Client: The target is a bacterial two-component system response regulator, possibly just one domain of it.

Target sequence: MSKAKIMIVEDEWITAEDIKMRLQALGYTVSSPASTGKEAIQKAKEDKPDLVLMDIVLKGEMDGIEAASQIHTCLDIPIIYLTAYADEKILDRAKITKPSGYIVKPFIDEDLKIAIEIALYKHKSEKERKD

Starting minibinder: SPLERRRRERRRQKLLVKLLKQKYKSDIANAKSAKERKRIRRAHIRQTDYLLKSAQYFTPEELKKLKAFRKAVKEALEAD

Backbone model:
């Protein structure tokens, strides 16, 4: 069984808990969730998750796109964005960061599993090719 | 299986509703100001709407109960 460690970045408590329960049911390990962009960066450094699920919209000064960019650049961790309805400008900014995937809220467990497994596979393949 | 997935989904949904209500009651009991109570009530309404939107397997009775609790919280927000 894969024990890939997933970090959730989501500022709504019930949404984070819902995603956590779904991930655990799918067999993933869930690291300590973060509710702000700055917290996400710090916890990613500490916990070193295999993948981050990043809500695009976060409260505070740093949005999810800025946080994802730093986590990807500094820590080489694949990012999947969570989105409800993002306007075209937000989506354009997200595309530039070249995320490993997008998941539209609301979602089903299969959407979560498929996106995560593809992202992890691509990231592993990219690392092996560079080596 | 599809049947086991449905059962698992229902258990999760019921637990999330329980946890949301428990957190609301605790947060309200510990609130120190009218401003804090308004924040808690607004947060509860947003989070209830998330569950109503994302849940697939509520019975009509469960939906009615959840919506009734939401309505009570909204009325309290407007009164505060």
């Amino acid at each position: 069984m894969s024990k890939a460690k997933i970090m959730i970045v989501e500022d709504e408590w019930i949404t984070a808990e819902d995603i956590k329960m779904r991930l655990q049911a799918l067999g993933y390990t869930v690291s300590s969730p973060a509710s702000t962009g700055k917290e996400a960066i710090q916890k990613a450094k500490e916990d070193k998750p295999d993948l981050v699920l990043m809500d695009i919209v976060l409260k505070g000064e740093m949005d999810g796109i800025e946080a994802a960019s730093q986590i990807h650049t500094c820590l080489d961790i694949p990012i999947i964005y969570l989105t409800a309805y993002a306007d075209e400008k937000i989506l354009d900014r997200a595309k530039i960061t070249k995320p490993s995937g997008y998941i539209v809220k609301p979602f089903i467990d299969e959407d979560l599993k498929i996106a995560i497994e593809i992202a992890l596979y691509k990231h592993k393949s990219e690392k092996e090719r560079k080596d | 299986s599809p049947l086991e997935r449905r059962r698992r989904e229902r258990r999760r949904q019921k637990l999330l509703v329980k946890l949301l209500k428990q957190k609301y009651k605790s947060d309200i009991a510990n609130a120190k100001s009218a401003k804090e109570r308004k924040r808690i009530r607004r947060a509860h309404i947003r989070q209830t709407d998330y569950l109503l939107k994302s849940a697939q397997y509520f019975t009509p009775e469960e939906l009615k109960k959840l919506k009734a609790f939401r309505k009570a919280v909204k009325e309290a927000l407007e009164a505060d």

Consultant: The structures and binding effects here are all computed estimates, which experiments would have to confirm.

Client: For the variant with Y50K and L51N, which way does predicted binding move?

Consultant: Sharply downward. In the binder's second helix, Y50 lies against target I14, T15 and D18 and hydrogen-bonds to D18, while L51 also touches I14. The variant cannot be placed reliably, perhaps because polar side chains make poor cover for that isoleucine.

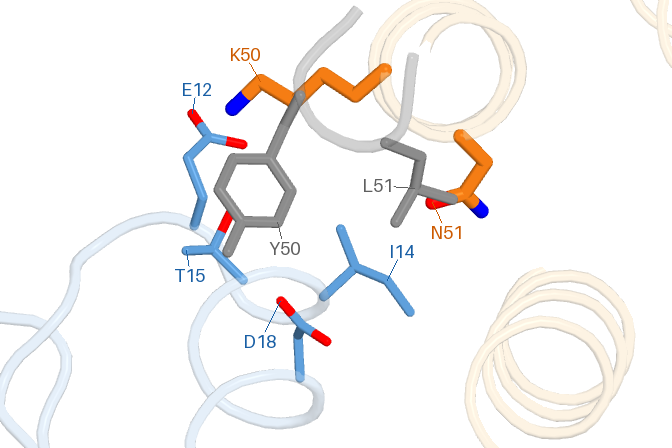
The Y50K and L51N site by target I14, T15 and D18, with old side chains gray, new ones orange and target residues blue. Only one of the repeated predictions is pictured each time, with dashes for its possible hydrogen bonds; the discussion ignores those that don't recur across predictions.

Client: Do L20T and Q47I leave binding unchanged?

Consultant: No, predicted binding goes down. In the first helix, L20 rests on target I14, whereas the shorter threonine only grazes W13 and I14. Isoleucine at 47, in the second helix, still meets I14 but cannot make glutamine's hydrogen bond to its backbone. Salt bridges gained elsewhere apparently do not compensate.

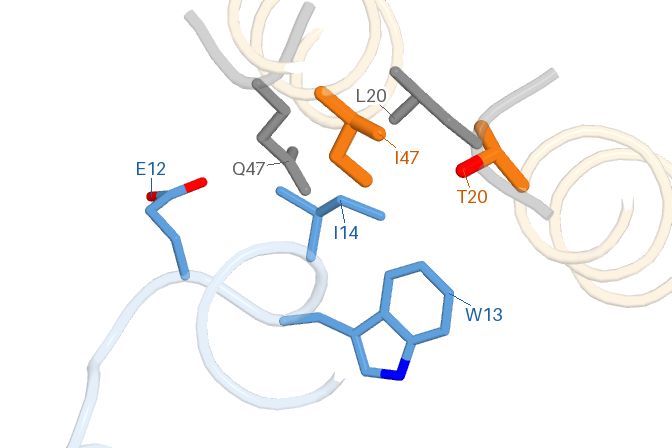
Q47I and L20T beside target E12, W13 and I14.

Client: After R12E and Q47A, does the binder hold on more or less avidly?

Consultant: Less avidly, the model suggests. R12, in the first helix, forms a salt bridge with target D18 and leans on M21 and R22. Glutamate keeps only the M21 contact and brings negative charge to an acid-rich surface. Alanine at 47 still touches I14, without the hydrogen bond. Either edit could be responsible.

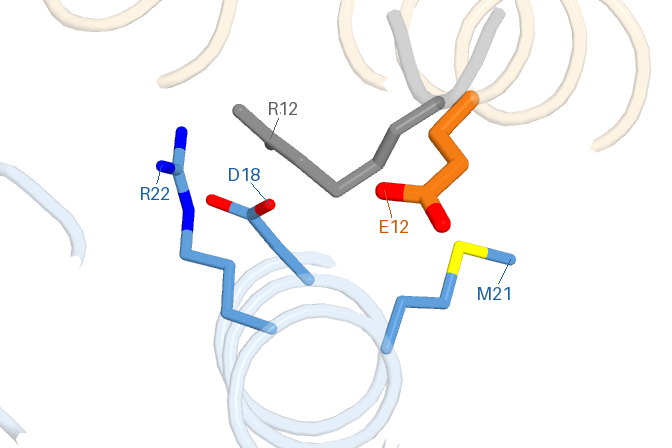
R12E with target D18, M21 and R22.

Client: Is binding lower or higher after R12Y and K14L?

Consultant: Higher, by prediction, so both edits carry forward. Tyrosine gives up the D18 salt bridge but lies against target M21, R22 and D109, hydrogen-bonding to D109. It also removes a positive charge beside R22, which now pairs with binder E9, while binder R8 pairs with target E110. Binder position 14 has no steady contact either way, so tyrosine is the likelier cause, though it is not tested alone.

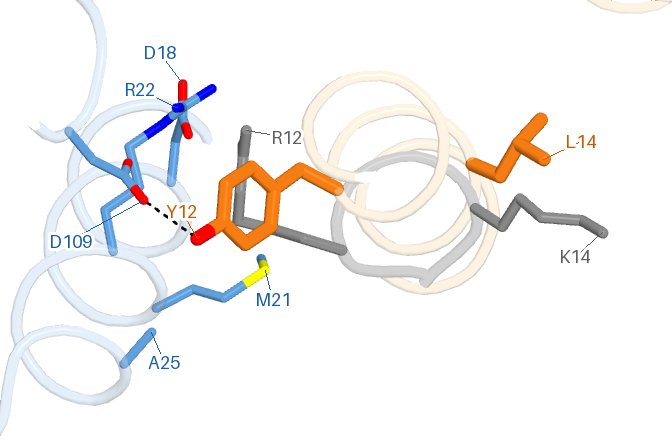
R12Y and K14L, with target D18, M21, R22 and D109.

Client: Does the variant with E9I and L16G bind less or more avidly than the best design so far?

Consultant: Far less avidly, as modelled, and no dependable placement emerges. L16 sits among target I14, E17, D18 and M21, and glycine would leave a gap there while loosening the first helix. Isoleucine at 9 also cannot keep the salt bridge to target R22.

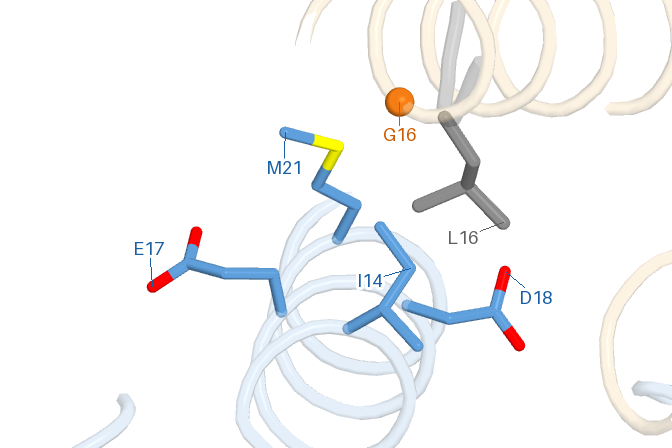
L16G among target I14, E17, D18 and M21.

Client: Which direction does binding take with L16K and A43G?

Consultant: The prediction falls steeply, with the complex left uncertain. Lysine might seem to suit target E17 and D18, but it replaces a leucine that also covers I14 and M21, and burying a charge there is probably costly. Binder A43 has no steady contact, though glycine could destabilize the second helix.

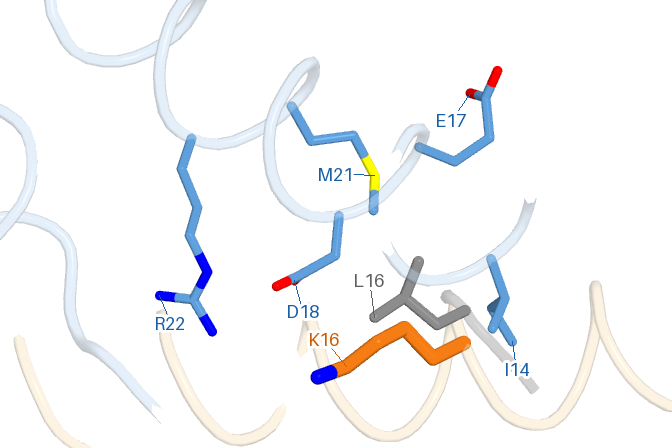
L16K near target I14, E17, D18 and M21.

Client: Does binding stay the same with Y12H and K23F?

Consultant: No, computed binding drops a long way. Histidine is shorter than tyrosine and may not span target M21, R22 and D109. Phenylalanine replaces a flexible lysine lying against target W13. With no trustworthy structure for the variant, the blame cannot be divided.

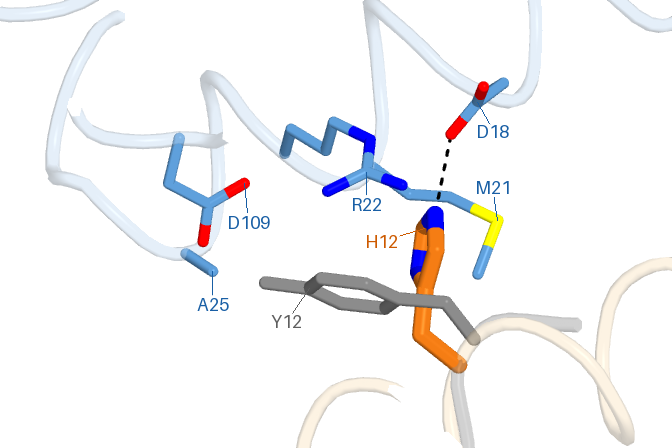
Y12H near target M21, R22 and D109.

Client: With K25A and Q47A, is the target bound more or less avidly?

Consultant: More avidly, it is predicted, and both edits are kept. Alanine at 47 gives up glutamine's contact with target E12 and its backbone hydrogen bonds, but nestles against W13 and I14. Binder H44 now reaches W13, L19 reaches E17 and R8 settles against D109, although L20 leaves I14. A small side chain may let the helices seat better. Binder position 25 makes no steady contact, but its edit could still matter. Q47A also appeared in the weaker R12E variant, so its value may depend on its company.

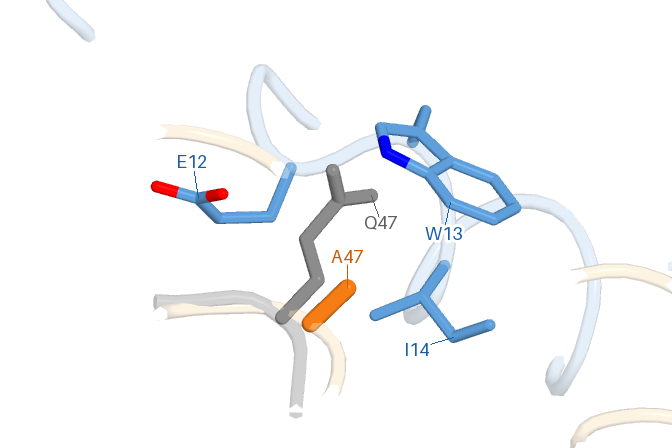
Q47A beside target E12, W13 and I14.

Client: Do E9L and Y12W make binding lower or higher?

Consultant: Much lower, in the model. Leucine touches target R22 and A25 but forfeits the salt bridge. Tryptophan retains only M21 of tyrosine's partners, losing the hydrogen bond to D109. The binder shifts, and its R8 parts from target D109 and E110. New contacts elsewhere seem a poor exchange for these polar links.

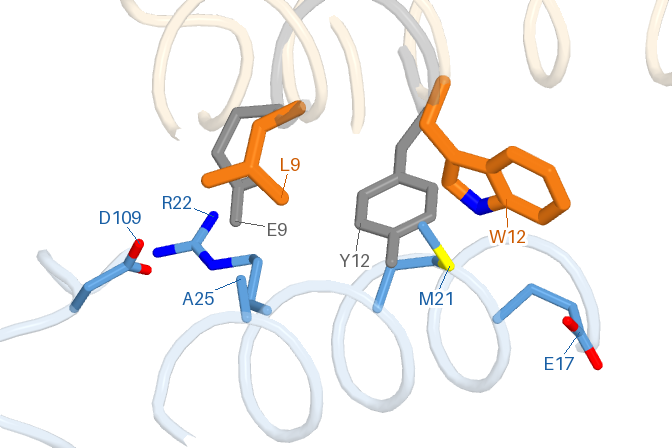
Y12W and E9L in superimposed designs, with target M21, R22, A25 and D109.

Client: How does the variant with Y12I and S26T compare with the best design so far?

Consultant: It is expected to bind less avidly. Isoleucine touches target R22 but loses M21 and D109, and binder R8 no longer rests against D109. Binder position 26 has no steady contact before or after, which points to the loss of tyrosine's reach and hydroxyl.

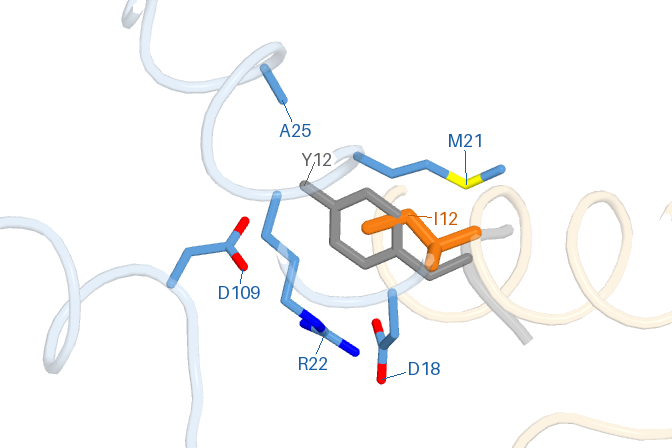
Y12I with target M21, R22 and D109.

Client: Which way does binding go with A43M and Y50N?

Consultant: Strongly downward, by prediction. Methionine lies against target W13, which alanine only brushes. Asparagine, however, abandons tyrosine's place on I14, T15 and D18 and hydrogen-bonds to target E12. The binder sits in a different arrangement, so the added W13 contact is no simple gain.

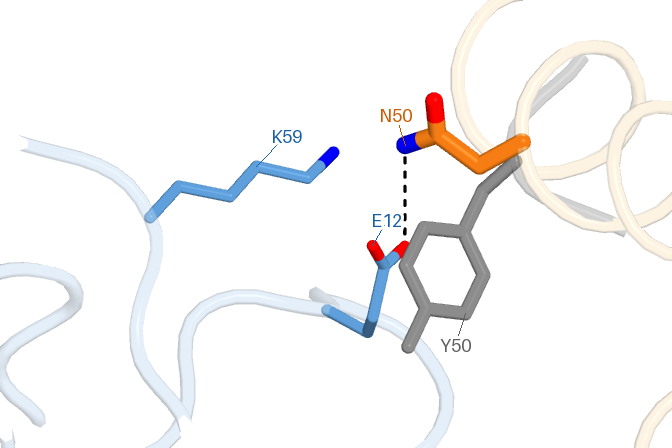
Y50N in superimposed designs, with target E12 and K59.

Client: Is binding unaffected by E9Y and Y50S?

Consultant: No, the estimate goes far down. The binder again docks differently, with tyrosine at 9 against target A84 in place of the R22 salt bridge, and serine hydrogen-bonded to target E12. Like asparagine, serine offers a polar group without the ring's broad surface, which suggests the ring helps hold the binder in position.

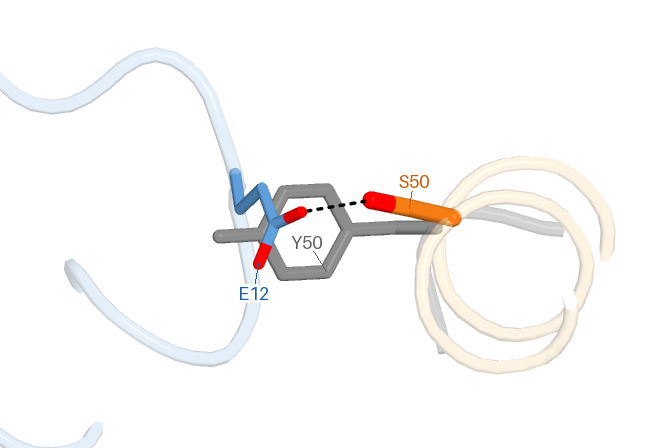
Y50S in superimposed designs, with target E12.

Client: After L15A and A47G, is binding more or less avid?

Consultant: Much less avid, as computed. Alanine at 15 loses leucine's contact with target M21, and glycine at 47 leaves I14 and only skims W13. The binder slides, making some new contacts but breaking the salt bridges from its R8 to target D109 and E110. Both edits trim nonpolar surface that probably steadies the fit.

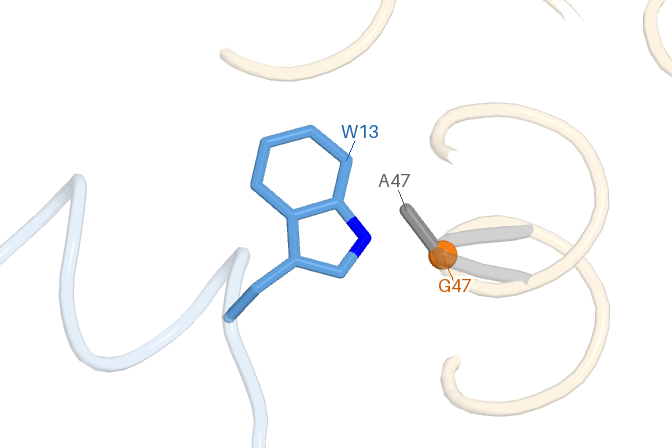
A47G in superimposed designs, with target W13.

Client: Is binding lower or higher with L20A and R46N?

Consultant: Predicted binding is far lower. R46, in the second helix, forms a salt bridge with target E12, despite the like charge of target K59 nearby. The shorter, neutral asparagine finds no steady partner. The binder adopts another orientation, with alanine at 20 touching I14 where leucine touched W13. Losing the salt bridge may free it to move.

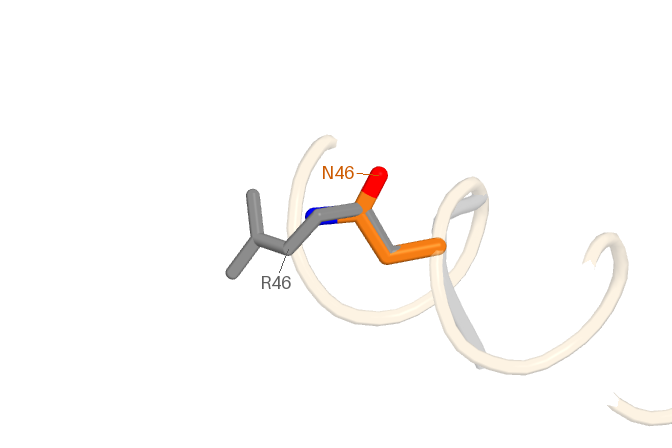
R46N in superimposed designs, with no target residue near enough to draw.

Client: Would E9V with A47F bind less or more avidly than the best design so far?

Consultant: Far less avidly, the model indicates, and it settles on no convincing complex. Phenylalanine probably crowds the space alanine occupies against target W13 and I14. Valine also removes the salt bridge to target R22. Every replacement of E9 so far accompanies a large predicted loss, but always alongside another edit.

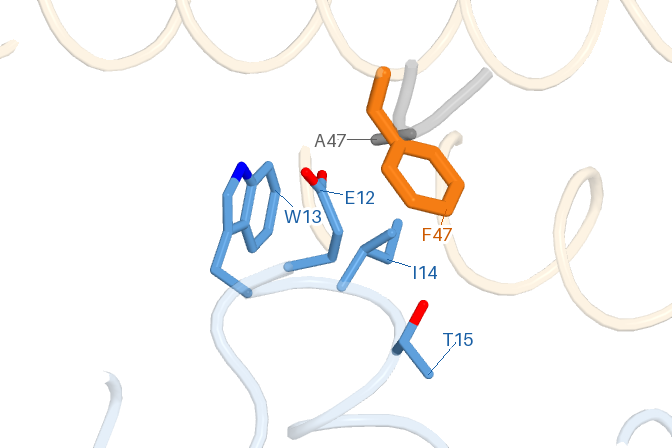
A47F near target E12, W13, I14 and T15.

Client: In which direction do R8P and R46S move binding?

Consultant: Far downward, in the prediction, with the binder's position unresolved. R8 pairs with target D109 and E110, and R46 with target E12, so the edits remove charge pairs from both helices. Proline may also distort the first helix.

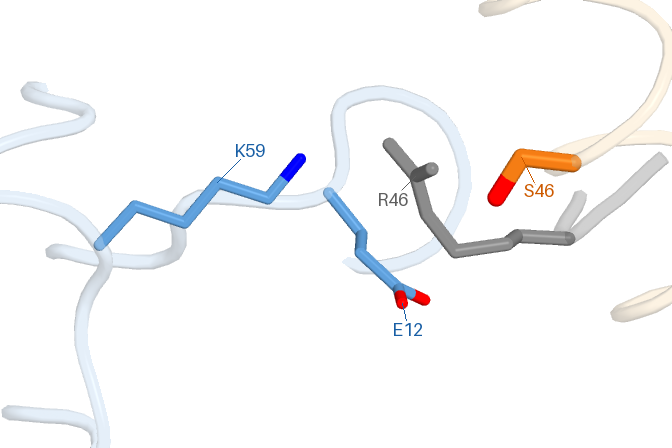
R46S near target E12 and K59.

Client: Do L20I and Y50F leave binding as it is?

Consultant: No, modelled binding declines. Phenylalanine keeps tyrosine's contacts with target I14, T15 and D18 but lacks the hydroxyl that bonds to D18. Isoleucine at 20 keeps W13 and adds I14. The decline is milder than in the other variants at 50, suggesting that the ring does much of the work and the hydroxyl adds to it, though the isoleucine may share the cost.

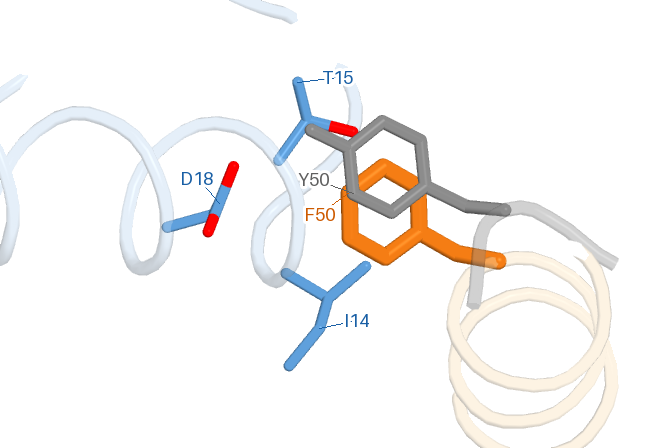
Y50F with target I14, T15 and D18.

Client: After L20Q and K23M, does the binder bind more or less avidly?

Consultant: Much less avidly, by the prediction. L20 and K23 both lie against target W13. Glutamine puts a polar amide beside that ring, and methionine removes a positive charge that may interact favorably with it. The variant has no reliable placement, so these remain guesses.

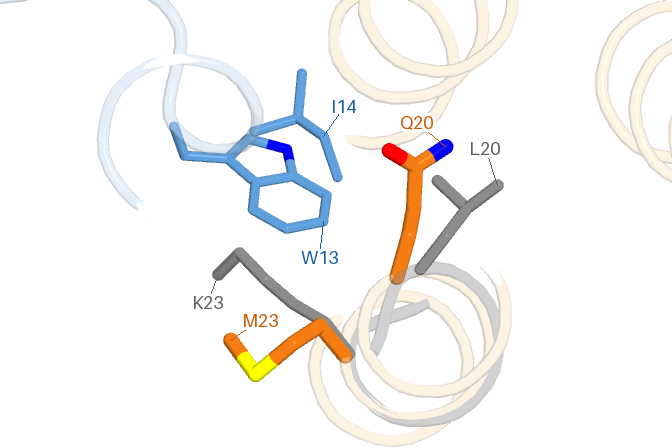
K23M and L20Q in superimposed designs, with target W13 and I14.

Client: Which design comes out best overall?

Consultant: The one carrying R12Y, K14L, K25A and Q47A. It is predicted to bind far better than the start, with a confidently modelled interface.

Final sequence: SPLERRRRERRYQLLLVKLLKQKYASDIANAKSAKERKRIRRAHIRATDYLLKSAQYFTPEELKKLKAFRKAVKEALEAD

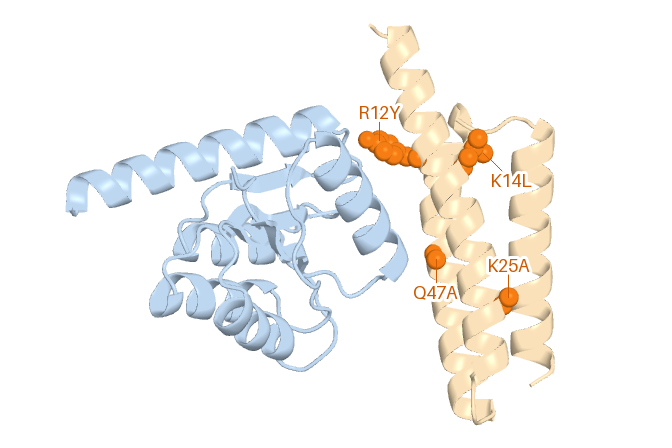
The final complex, with the target pale blue, the binder pale orange and side chains that differ from the start as orange spheres.

Client: What does this target want from a binder?

Consultant: The predictions favor close nonpolar cover for target W13, I14 and M21. Binder L15 and L16 cover M21, with L16 also reaching I14. Binder L19, L20, K23 and H44 gather around W13, and alanine at 47 fits against W13 and I14.

They also favor tyrosines at binder positions 12 and 50, each combining a broad ring with a hydrogen bond to a target aspartate, D109 and D18 respectively. Around these sit complementary charges: binder R8 for target D109 and E110, binder E9 for target R22, and binder R46 for target E12.

They argue against glycine or proline in the contacting helices, lysine at 16, shorter or polar replacements at 20, a bulky ring at 47, and giving up either tyrosine or those salt bridges. Because the edits come in pairs, each preference for a single position remains an inference.